A minibinder for holo-[acyl-carrier-protein] synthase

A lone tyrosine lay beside a row of isoleucines on the strands that formed this site on holo-[acyl-carrier-protein] synthase from Bacillales.

Target sequence: MIKGIGIDIVELNRMKDLLQRQKKIINRVLTPLEKDHFEALSEKRRIEFLAGRFAAKEAFSKAFGTGIGQNLSFLDIEIQKDEKGKPFIIKPFSEGVHLSISHSEQYAIAQVVIEKREEII

Starting minibinder, 79 residues: SAEEEFRELKRRTDELLEGLAERLRNNGVSEERIIAALSKGSLLIESIVAKAEGKSVDETVDEIANAFNKVAESVIASQ

The two are predicted to dock like this:
Amino acid sequence: MIKGIGIDIVELNRMKDLLQRQKKIINRVLTPLEKDHFEALSEKRRIEFLAGRFAAKEAFSKAFGTGIGQNLSFLDIEIQKDEKGKPFIIKPFSEGVHLSISHSEQYAIAQVVIEKREEII
Amino acid sequence: SAEEEFRELKRRTDELLEGLAERLRNNGVSEERIIAALSKGSLLIESIVAKAEGKSVDETVDEIANAFNKVAESVIASQ
Repeated sequence: MIKGIGIDIVELNRMKDLLQRQKKIINRVLTPLEKDHFEALSEKRRIEFLAGRFAAKEAFSKAFGTGIGQNLSFLDIEIQKDEKGKPFIIKPFSEGVHLSISHSEQYAIAQVVIEKREEII
Repeated sequence: SAEEEFRELKRRTDELLEGLAERLRNNGVSEERIIAALSKGSLLIESIVAKAEGKSVDETVDEIANAFNKVAESVIASQ
């Protein structure tokens, strides 16, 4: 049973502008492991990566039902890639979580679906 | 304003995704197939939004809604 669904859309140009004005955004959005990946990328791919992770974490927070805030921060959510290079959420939990991230020249878009993980007896 | 329009687009795309899931559930579609349909829906949103330059929010939302109707009809018909 689907527990929650979330989608978020991020403009790449706005993310680029924000990153140029406030480099601290990297530390506010990305976990240390994600930051390592980010820093290995070209400038163009950095914008796409940051926007995609931002969108994915916002989408997760909507699907989870809390939004980003006191109970769930950007840093509580970590995204990794599997052996085929597909992104997935490893933190706070991965079971029953379906993530997709895509982008065009203008936007990054992420969707998260969270399945109900427990049976009531 | 452009910021208000973008925020409205985000809100309405959330509603469309939730509506797609609800429609498929109400028609007896399995959760596995609903999840797959939502993933296709996300790709359609990306494609339509990427081509939305010069279009209003209403026009963009209508295109997404029409695409979602086709997805739902196809999934329901195939069960």

All structures and outcomes here were predicted by computer, and none was tested experimentally.

Two binder helices faced the site. On the first, Phe6 met the target's tyrosine, Tyr107, while Lys10 and Asp14 formed salt bridges. The second ran from the target's N-terminus across its strands to the loop around Ser104. Each mutant was compared with the best design up to that point, called the reference.

The first mutant changed phenylalanine 6 to glutamate and isoleucine 45 to threonine. Phe6 had rested against target Ile9, Glu11 and Tyr107, and Ile45 against target Ile7. Of the two designs, the better predicted binder was the reference. The mutant could not be placed reliably. Making both hydrophobic contacts polar probably hurt, though their shares could not be separated.

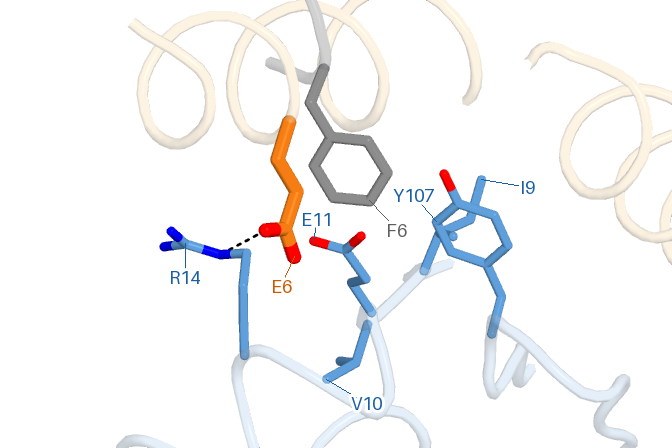
Phenylalanine 6 to glutamate, with the old side chain in gray, the new in orange, and target residues including Ile9, Glu11 and Tyr107 in blue. Only one of the repeated predictions is pictured each time, with dashes for its possible hydrogen bonds; the description keeps to bonds found in a majority of the models.

Lysine 10 to serine came with leucine 38 to asparagine. Lys10 had paired with target Asp8 and contacted Ile9, while Leu38 had covered target Ile5 and Val113. As a result of these mutations, much predicted affinity was lost. No dependable binding arrangement emerged, plausibly because a salt bridge and a hydrophobic contact were removed together.

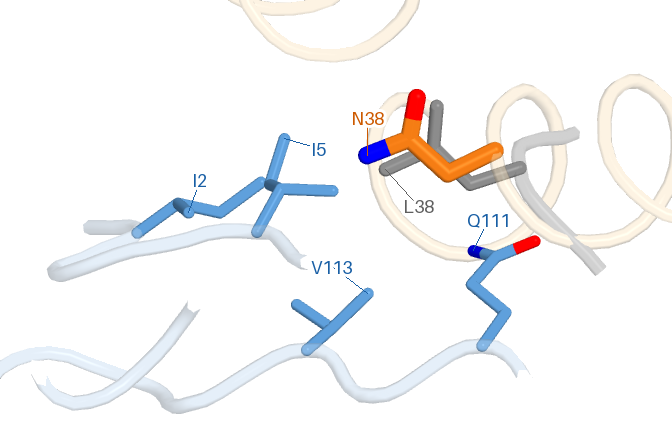
Leucine 38 to asparagine, near target Ile2, Ile5, Gln111 and Val113.

Phenylalanine 6 to histidine altered the ring beside target Tyr107, while glutamate 31 to isoleucine replaced a residue hydrogen-bonded to the backbone of target Met1 and Ile2. The effect on modelled binding was a large reduction. The mutant's position on the target was uncertain, so contacts could not explain the loss.

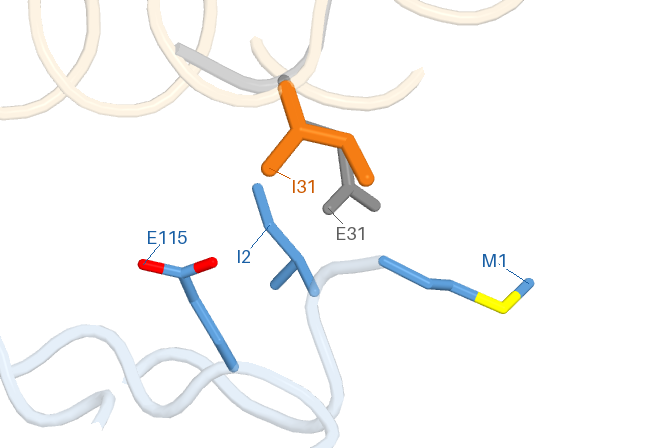
Glutamate 31 to isoleucine, overlaid on the reference pose beside target Met1, Ile2 and Glu115.

Serine 42 to alanine removed a hydroxyl next to target Gln111. With it, the modelled complex seemed about as tightly bound. Alanine still touched Gln111, suggesting that a small side chain sufficed, and the reference was retained.

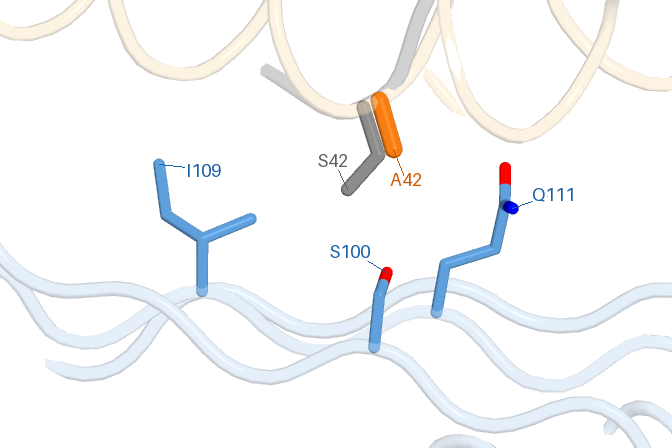
Serine 42 to alanine, near target Ser100, Ile109 and Gln111.

Alanine 50 to glutamate lengthened a residue that had only grazed target Ser104 and Gln106. Here the mutation raised predicted binding greatly, and the mutant became the reference. Glu50 hydrogen-bonded to target Ser104 and the backbone of Glu105 and Gln106, and binder Glu46 gained bonds to target Ser102 and His103. Engaging this loop apparently outweighed the nearby negative charge of Glu105.

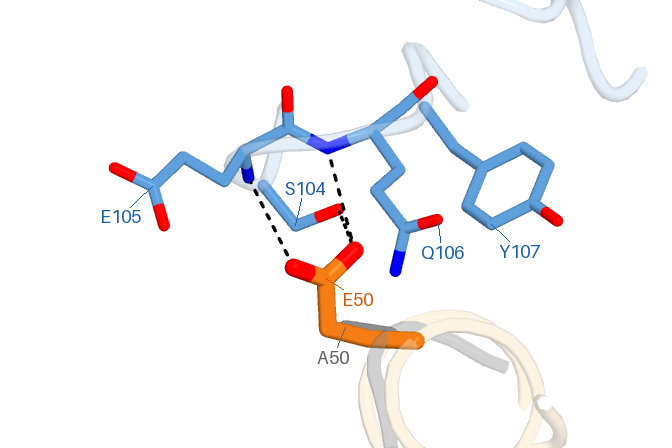
Alanine 50 to glutamate, beside target Ser104, Glu105, Gln106 and Tyr107.

Aspartate 14 to tryptophan was combined with glutamate 50 to arginine. Asp14 had bonded to the backbone of target Ile7 and paired with Lys62, while Glu50 had held the loop. The reference was by far the better predicted binder of the two. Trp14 lost the salt bridge and bonded to the target's Ile5 backbone instead, and Arg50 merely leaned on Ser104. Binder Glu46 also lost its hydrogen bonds, so a disrupted polar network was a likely cause, though neither mutation was tested alone.

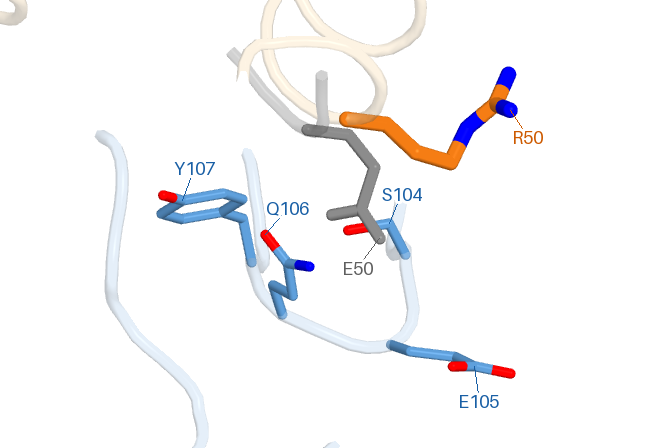
Glutamate 50 to arginine, beside target Ser104, Glu105, Gln106 and Tyr107.

Aspartate 14 to glutamine took the charge from the partner of target Ile7 and Lys62. As a result, considerable predicted affinity was gained, and the mutation was carried forward with Glu50. Gln14 hydrogen-bonded to the backbone of both target Ile5 and Ile7, and binder Leu17 gained contact with target Ile5 and Gln111. An amide can both donate and accept hydrogen bonds, which probably suited this exposed strand enough to repay the lost salt bridge.

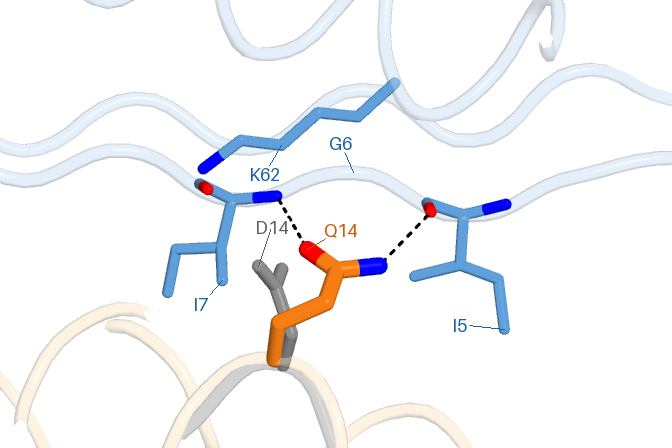
Aspartate 14 to glutamine, with target Ile5, Gly6, Ile7 and Lys62.

Phenylalanine 6 to asparagine removed the ring from target Ile9, Glu11 and Tyr107, while glutamate 18 to leucine changed a residue scarcely reaching target Ile5. The effect on computed binding was a reduction. Leu18 settled against Ile5, but Asn6 only brushed target Arg14. The new hydrophobic contact seemingly could not replace the aromatic one.

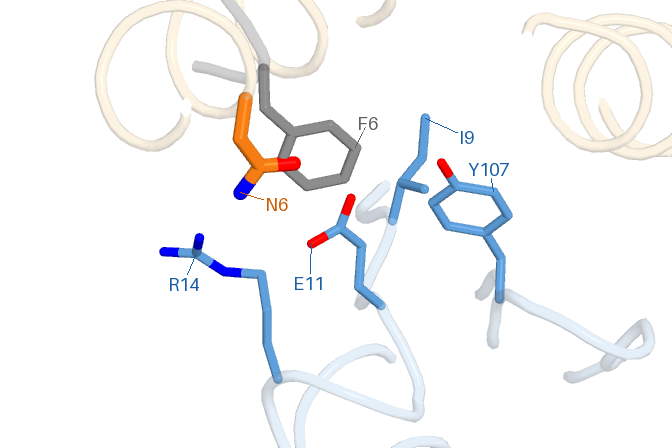
Phenylalanine 6 to asparagine, with target Ile9, Glu11, Arg14 and Tyr107.

Glutamate 53 to lysine reversed a charge in a binder loop that had no lasting contact with the target. The predicted complex seemed just as tightly bound. Lysine found no partner either, which likely explained the tie, and it was not kept.

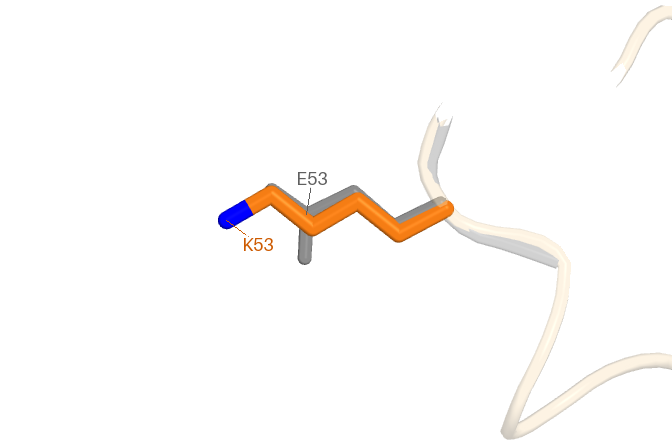
Glutamate 53 to lysine, with no target residue near enough to show.

Serine 39 to glutamine accompanied valine 49 to methionine. Ser39 had skimmed target Gln111, and Val49 had sat against target Tyr107. Here the pair kept predicted binding steady, and the reference stood. Gln39 remained peripheral. Met49 additionally reached target Ile9, but binder Ile45 lost touch with target Ile7, perhaps an even trade.

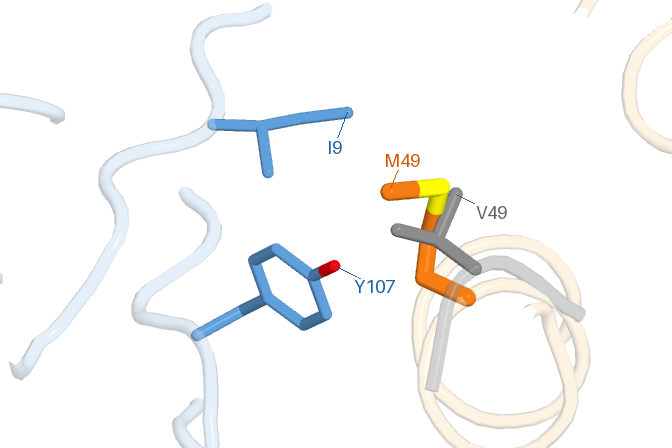
Valine 49 to methionine, beside target Ile9 and Tyr107.

Serine 39 to alanine trimmed the same residue at the fringe of target Gln111. Neither mutant nor reference was clearly the better predicted binder, so serine stayed. Alanine made a similarly faint contact, suggesting that the hydroxyl contributed little.

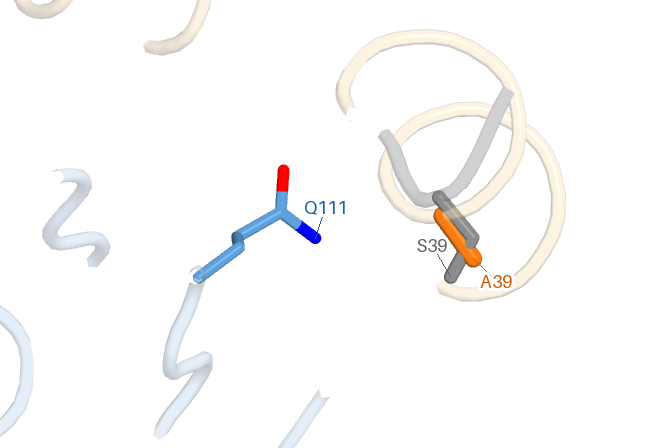
Serine 39 to alanine, near target Gln111.

Phenylalanine 6 to lysine, at the target's Ile9, Glu11 and Tyr107 patch, was paired with serine 42 to alanine, beside target Gln111. Predicted affinity was lost as a result. Lys6 formed a salt bridge with Glu11 but left Ile9 and Tyr107 and approached the positive charge of target Arg14. Since Ala42 alone had been neutral in an earlier reference, the change at position 6 was the likelier cause.

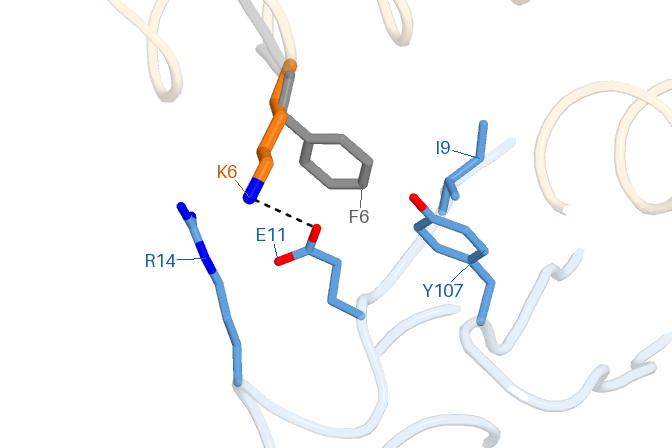
Phenylalanine 6 to lysine, with target Ile9, Glu11, Arg14 and Tyr107.

Glutamate 31 to leucine came with glutamate 46 to leucine. Glu31 had bonded to the target's N-terminal backbone, close to the like-charged Glu115. Glu46 had bonded to target Ser102 and Ser104 and touched Ile109. The effect on predicted binding was an improvement, and both leucines joined the reference. Leu31 lay against target Ile2 and Glu115, and Leu46 spread across target Ser102, His103, Ser104, Tyr107 and Ile109. Binder Ser42 also gained a hydrogen bond to target Gln111. Relief of charge repulsion, broader nonpolar packing or both could have been responsible.

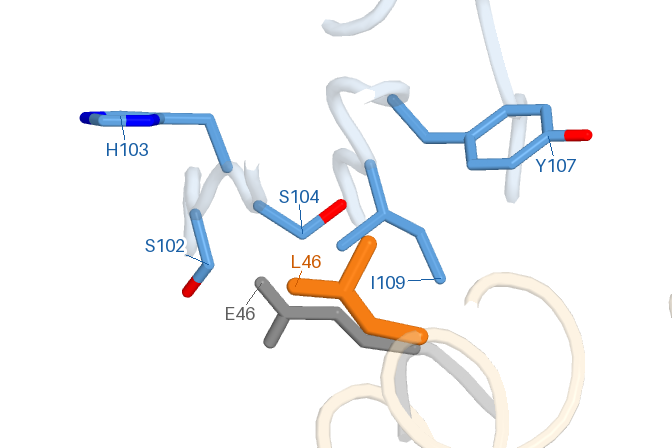
Glutamate 46 to leucine, among target Ser102, His103, Ser104, Tyr107 and Ile109.

Serine 39 to alanine recurred in this new reference, where the serine lightly touched target Ser100 and Gln111. The modelled complex seemed no tighter or looser, and the mutation was not adopted. Ala39 still grazed Gln111, while binder Ser42 lost its hydrogen bond to that residue, apparently at little cost.

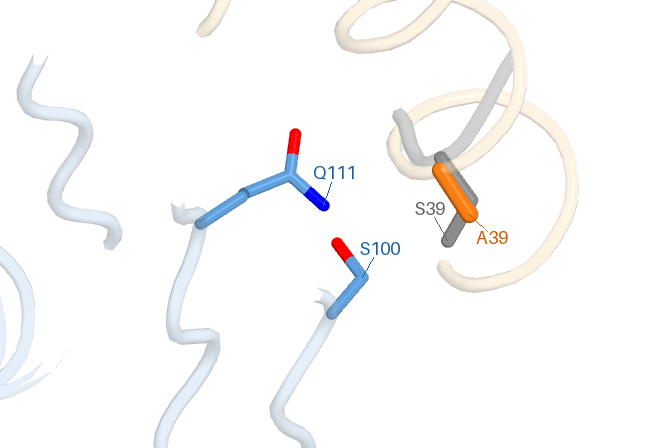
Serine 39 to alanine, near target Ser100 and Gln111.

Glutamate 50 to threonine shortened the residue hydrogen-bonded to target Ser104 and Gln106. Here predicted binding held steady, and Glu50 remained. Threonine gave up Gln106 but kept a bond to Ser104. Neither alanine nor arginine had made that bond, so it may have mattered more than negative charge.

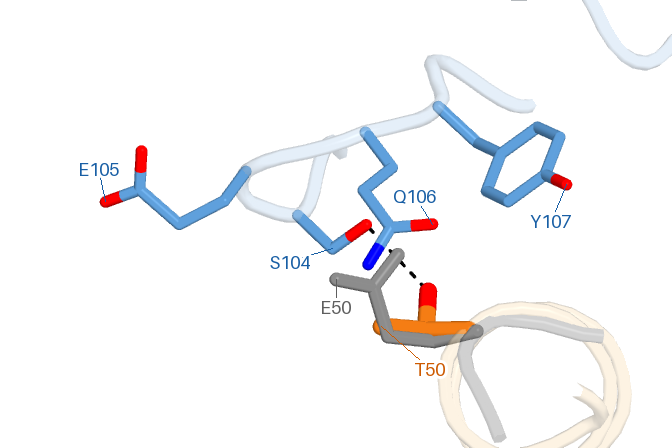
Glutamate 50 to threonine, beside target Ser104, Glu105, Gln106 and Tyr107.

Leucine 17 to arginine was joined by serine 42 to valine. Leu17 had contacted target Ile5, Ile7 and Gln111, and Ser42 had bonded to Gln111. Of the two designs, the reference was predicted to bind better. Arg17 hydrogen-bonded to Gln111 and Val42 reached target Ile109, but binder positions 17 and 38 both lost contact with Ile5. A charge among the isoleucines may have been costly, although valine could also have contributed.

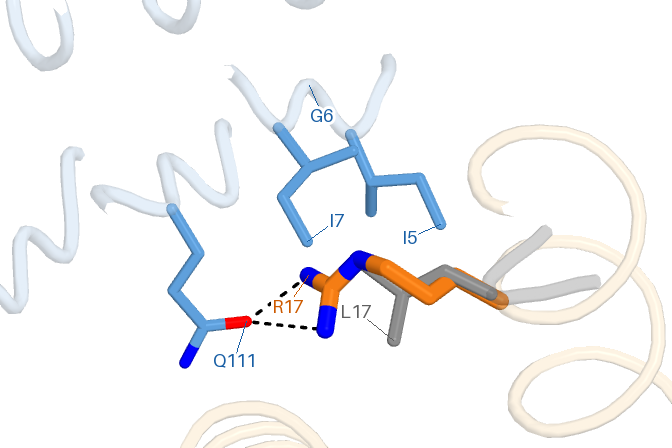
Leucine 17 to arginine, with target Ile5, Gly6, Ile7 and Gln111.

Alanine 21 to glutamate extended a residue that had hardly reached target Ile5. Predicted affinity was neither gained nor lost, leaving the reference unchanged. Glu21 lay against target Ile2 and Ile5, but a charged side chain probably gained little from such nonpolar neighbors.

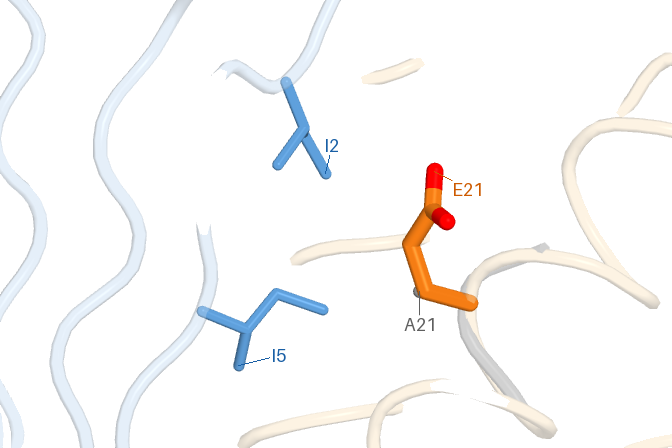
Alanine 21 to glutamate, beside target Ile2 and Ile5.

Glutamine 14 to asparagine shortened the amide bonded to target Ile5 and Ile7, while serine 39 to threonine altered the marginal contact with target Ser100 and Gln111. The effect on computed binding was neutral, and neither was kept. Asn14 preserved the bonds to both backbones, which seemed sufficient even though binder Phe6 and Leu17 lost some packing. Thr39 stayed at the margin.

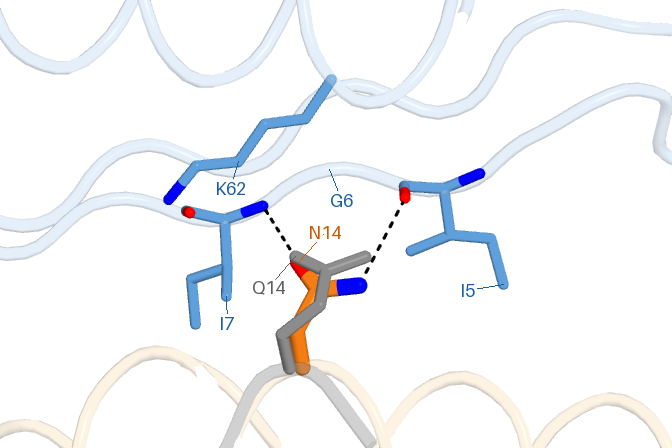
Glutamine 14 to asparagine, with target Ile5, Gly6, Ile7 and Lys62.

Leucine 31 to lysine put a positive charge where leucine had touched target Ile2 and Glu115. With it, the predicted complex seemed equally tight, so leucine stayed. Lys31 exchanged the Ile2 contact for a salt bridge with Glu115, and binder Ile34 picked up Ile2. Either chemistry appeared acceptable there.

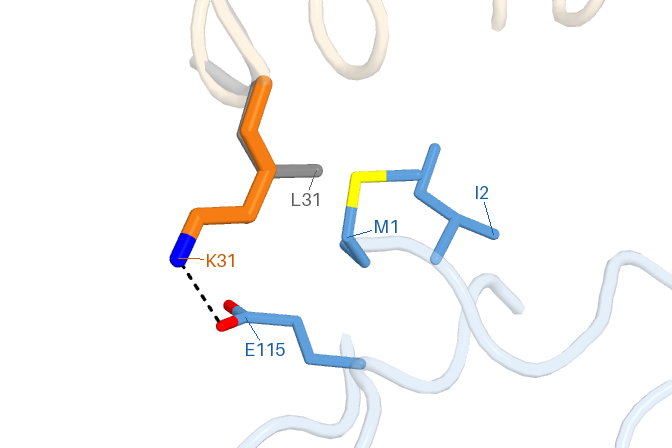
Leucine 31 to lysine, near target Met1, Ile2 and Glu115.

The best design overall carried aspartate 14 to glutamine, glutamate 31 to leucine, glutamate 46 to leucine and alanine 50 to glutamate. It was predicted to bind far better than the start, and its interface was modelled with confidence.

Final sequence: SAEEEFRELKRRTQELLEGLAERLRNNGVSLERIIAALSKGSLLILSIVEKAEGKSVDETVDEIANAFNKVAESVIASQ

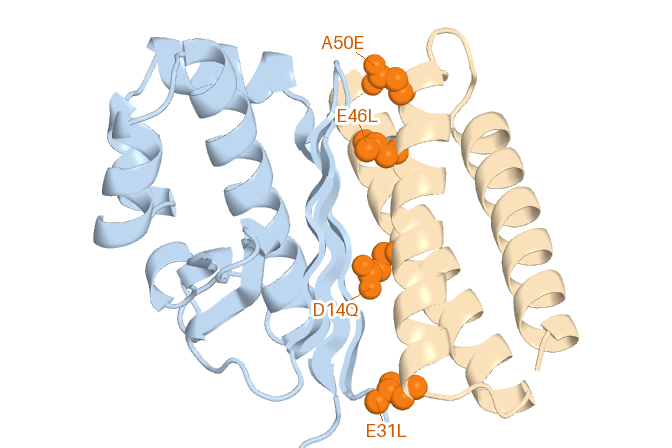
The whole final complex, with the target in pale blue, the binder in pale orange, and side chains that differ from the start as orange spheres.

The predictions favored a binder that covered the target's hydrophobic strands and hydrogen-bonded to the backbone and loop beside them. The clearest evidence came from binder positions 14 and 50, where single mutations brought large predicted gains. Position 14 favored a neutral amide, glutamine or asparagine, bonded to the backbone of target Ile5 and Ile7. Position 50 favored a hydrogen-bond partner for target Ser104, either glutamate or threonine. Leucines at binder positions 31 and 46 were preferred to glutamates as a pair, and lysine served equally at 31, next to target Glu115.

The predictions also favored keeping binder Phe6 against target Ile9 and Tyr107, Lys10 paired with target Asp8, and Leu17, Leu38 and Ile45 over the target's isoleucines. Polar or charged replacements at those hydrophobic positions, loss of Lys10, and tryptophan at 14 with arginine at 50 all looked best avoided, although that evidence came entirely from double mutants. Binder positions 21, 39 and 53 tolerated what was tried, and Ala42 and Met49 were also accepted, but none offered a predicted gain.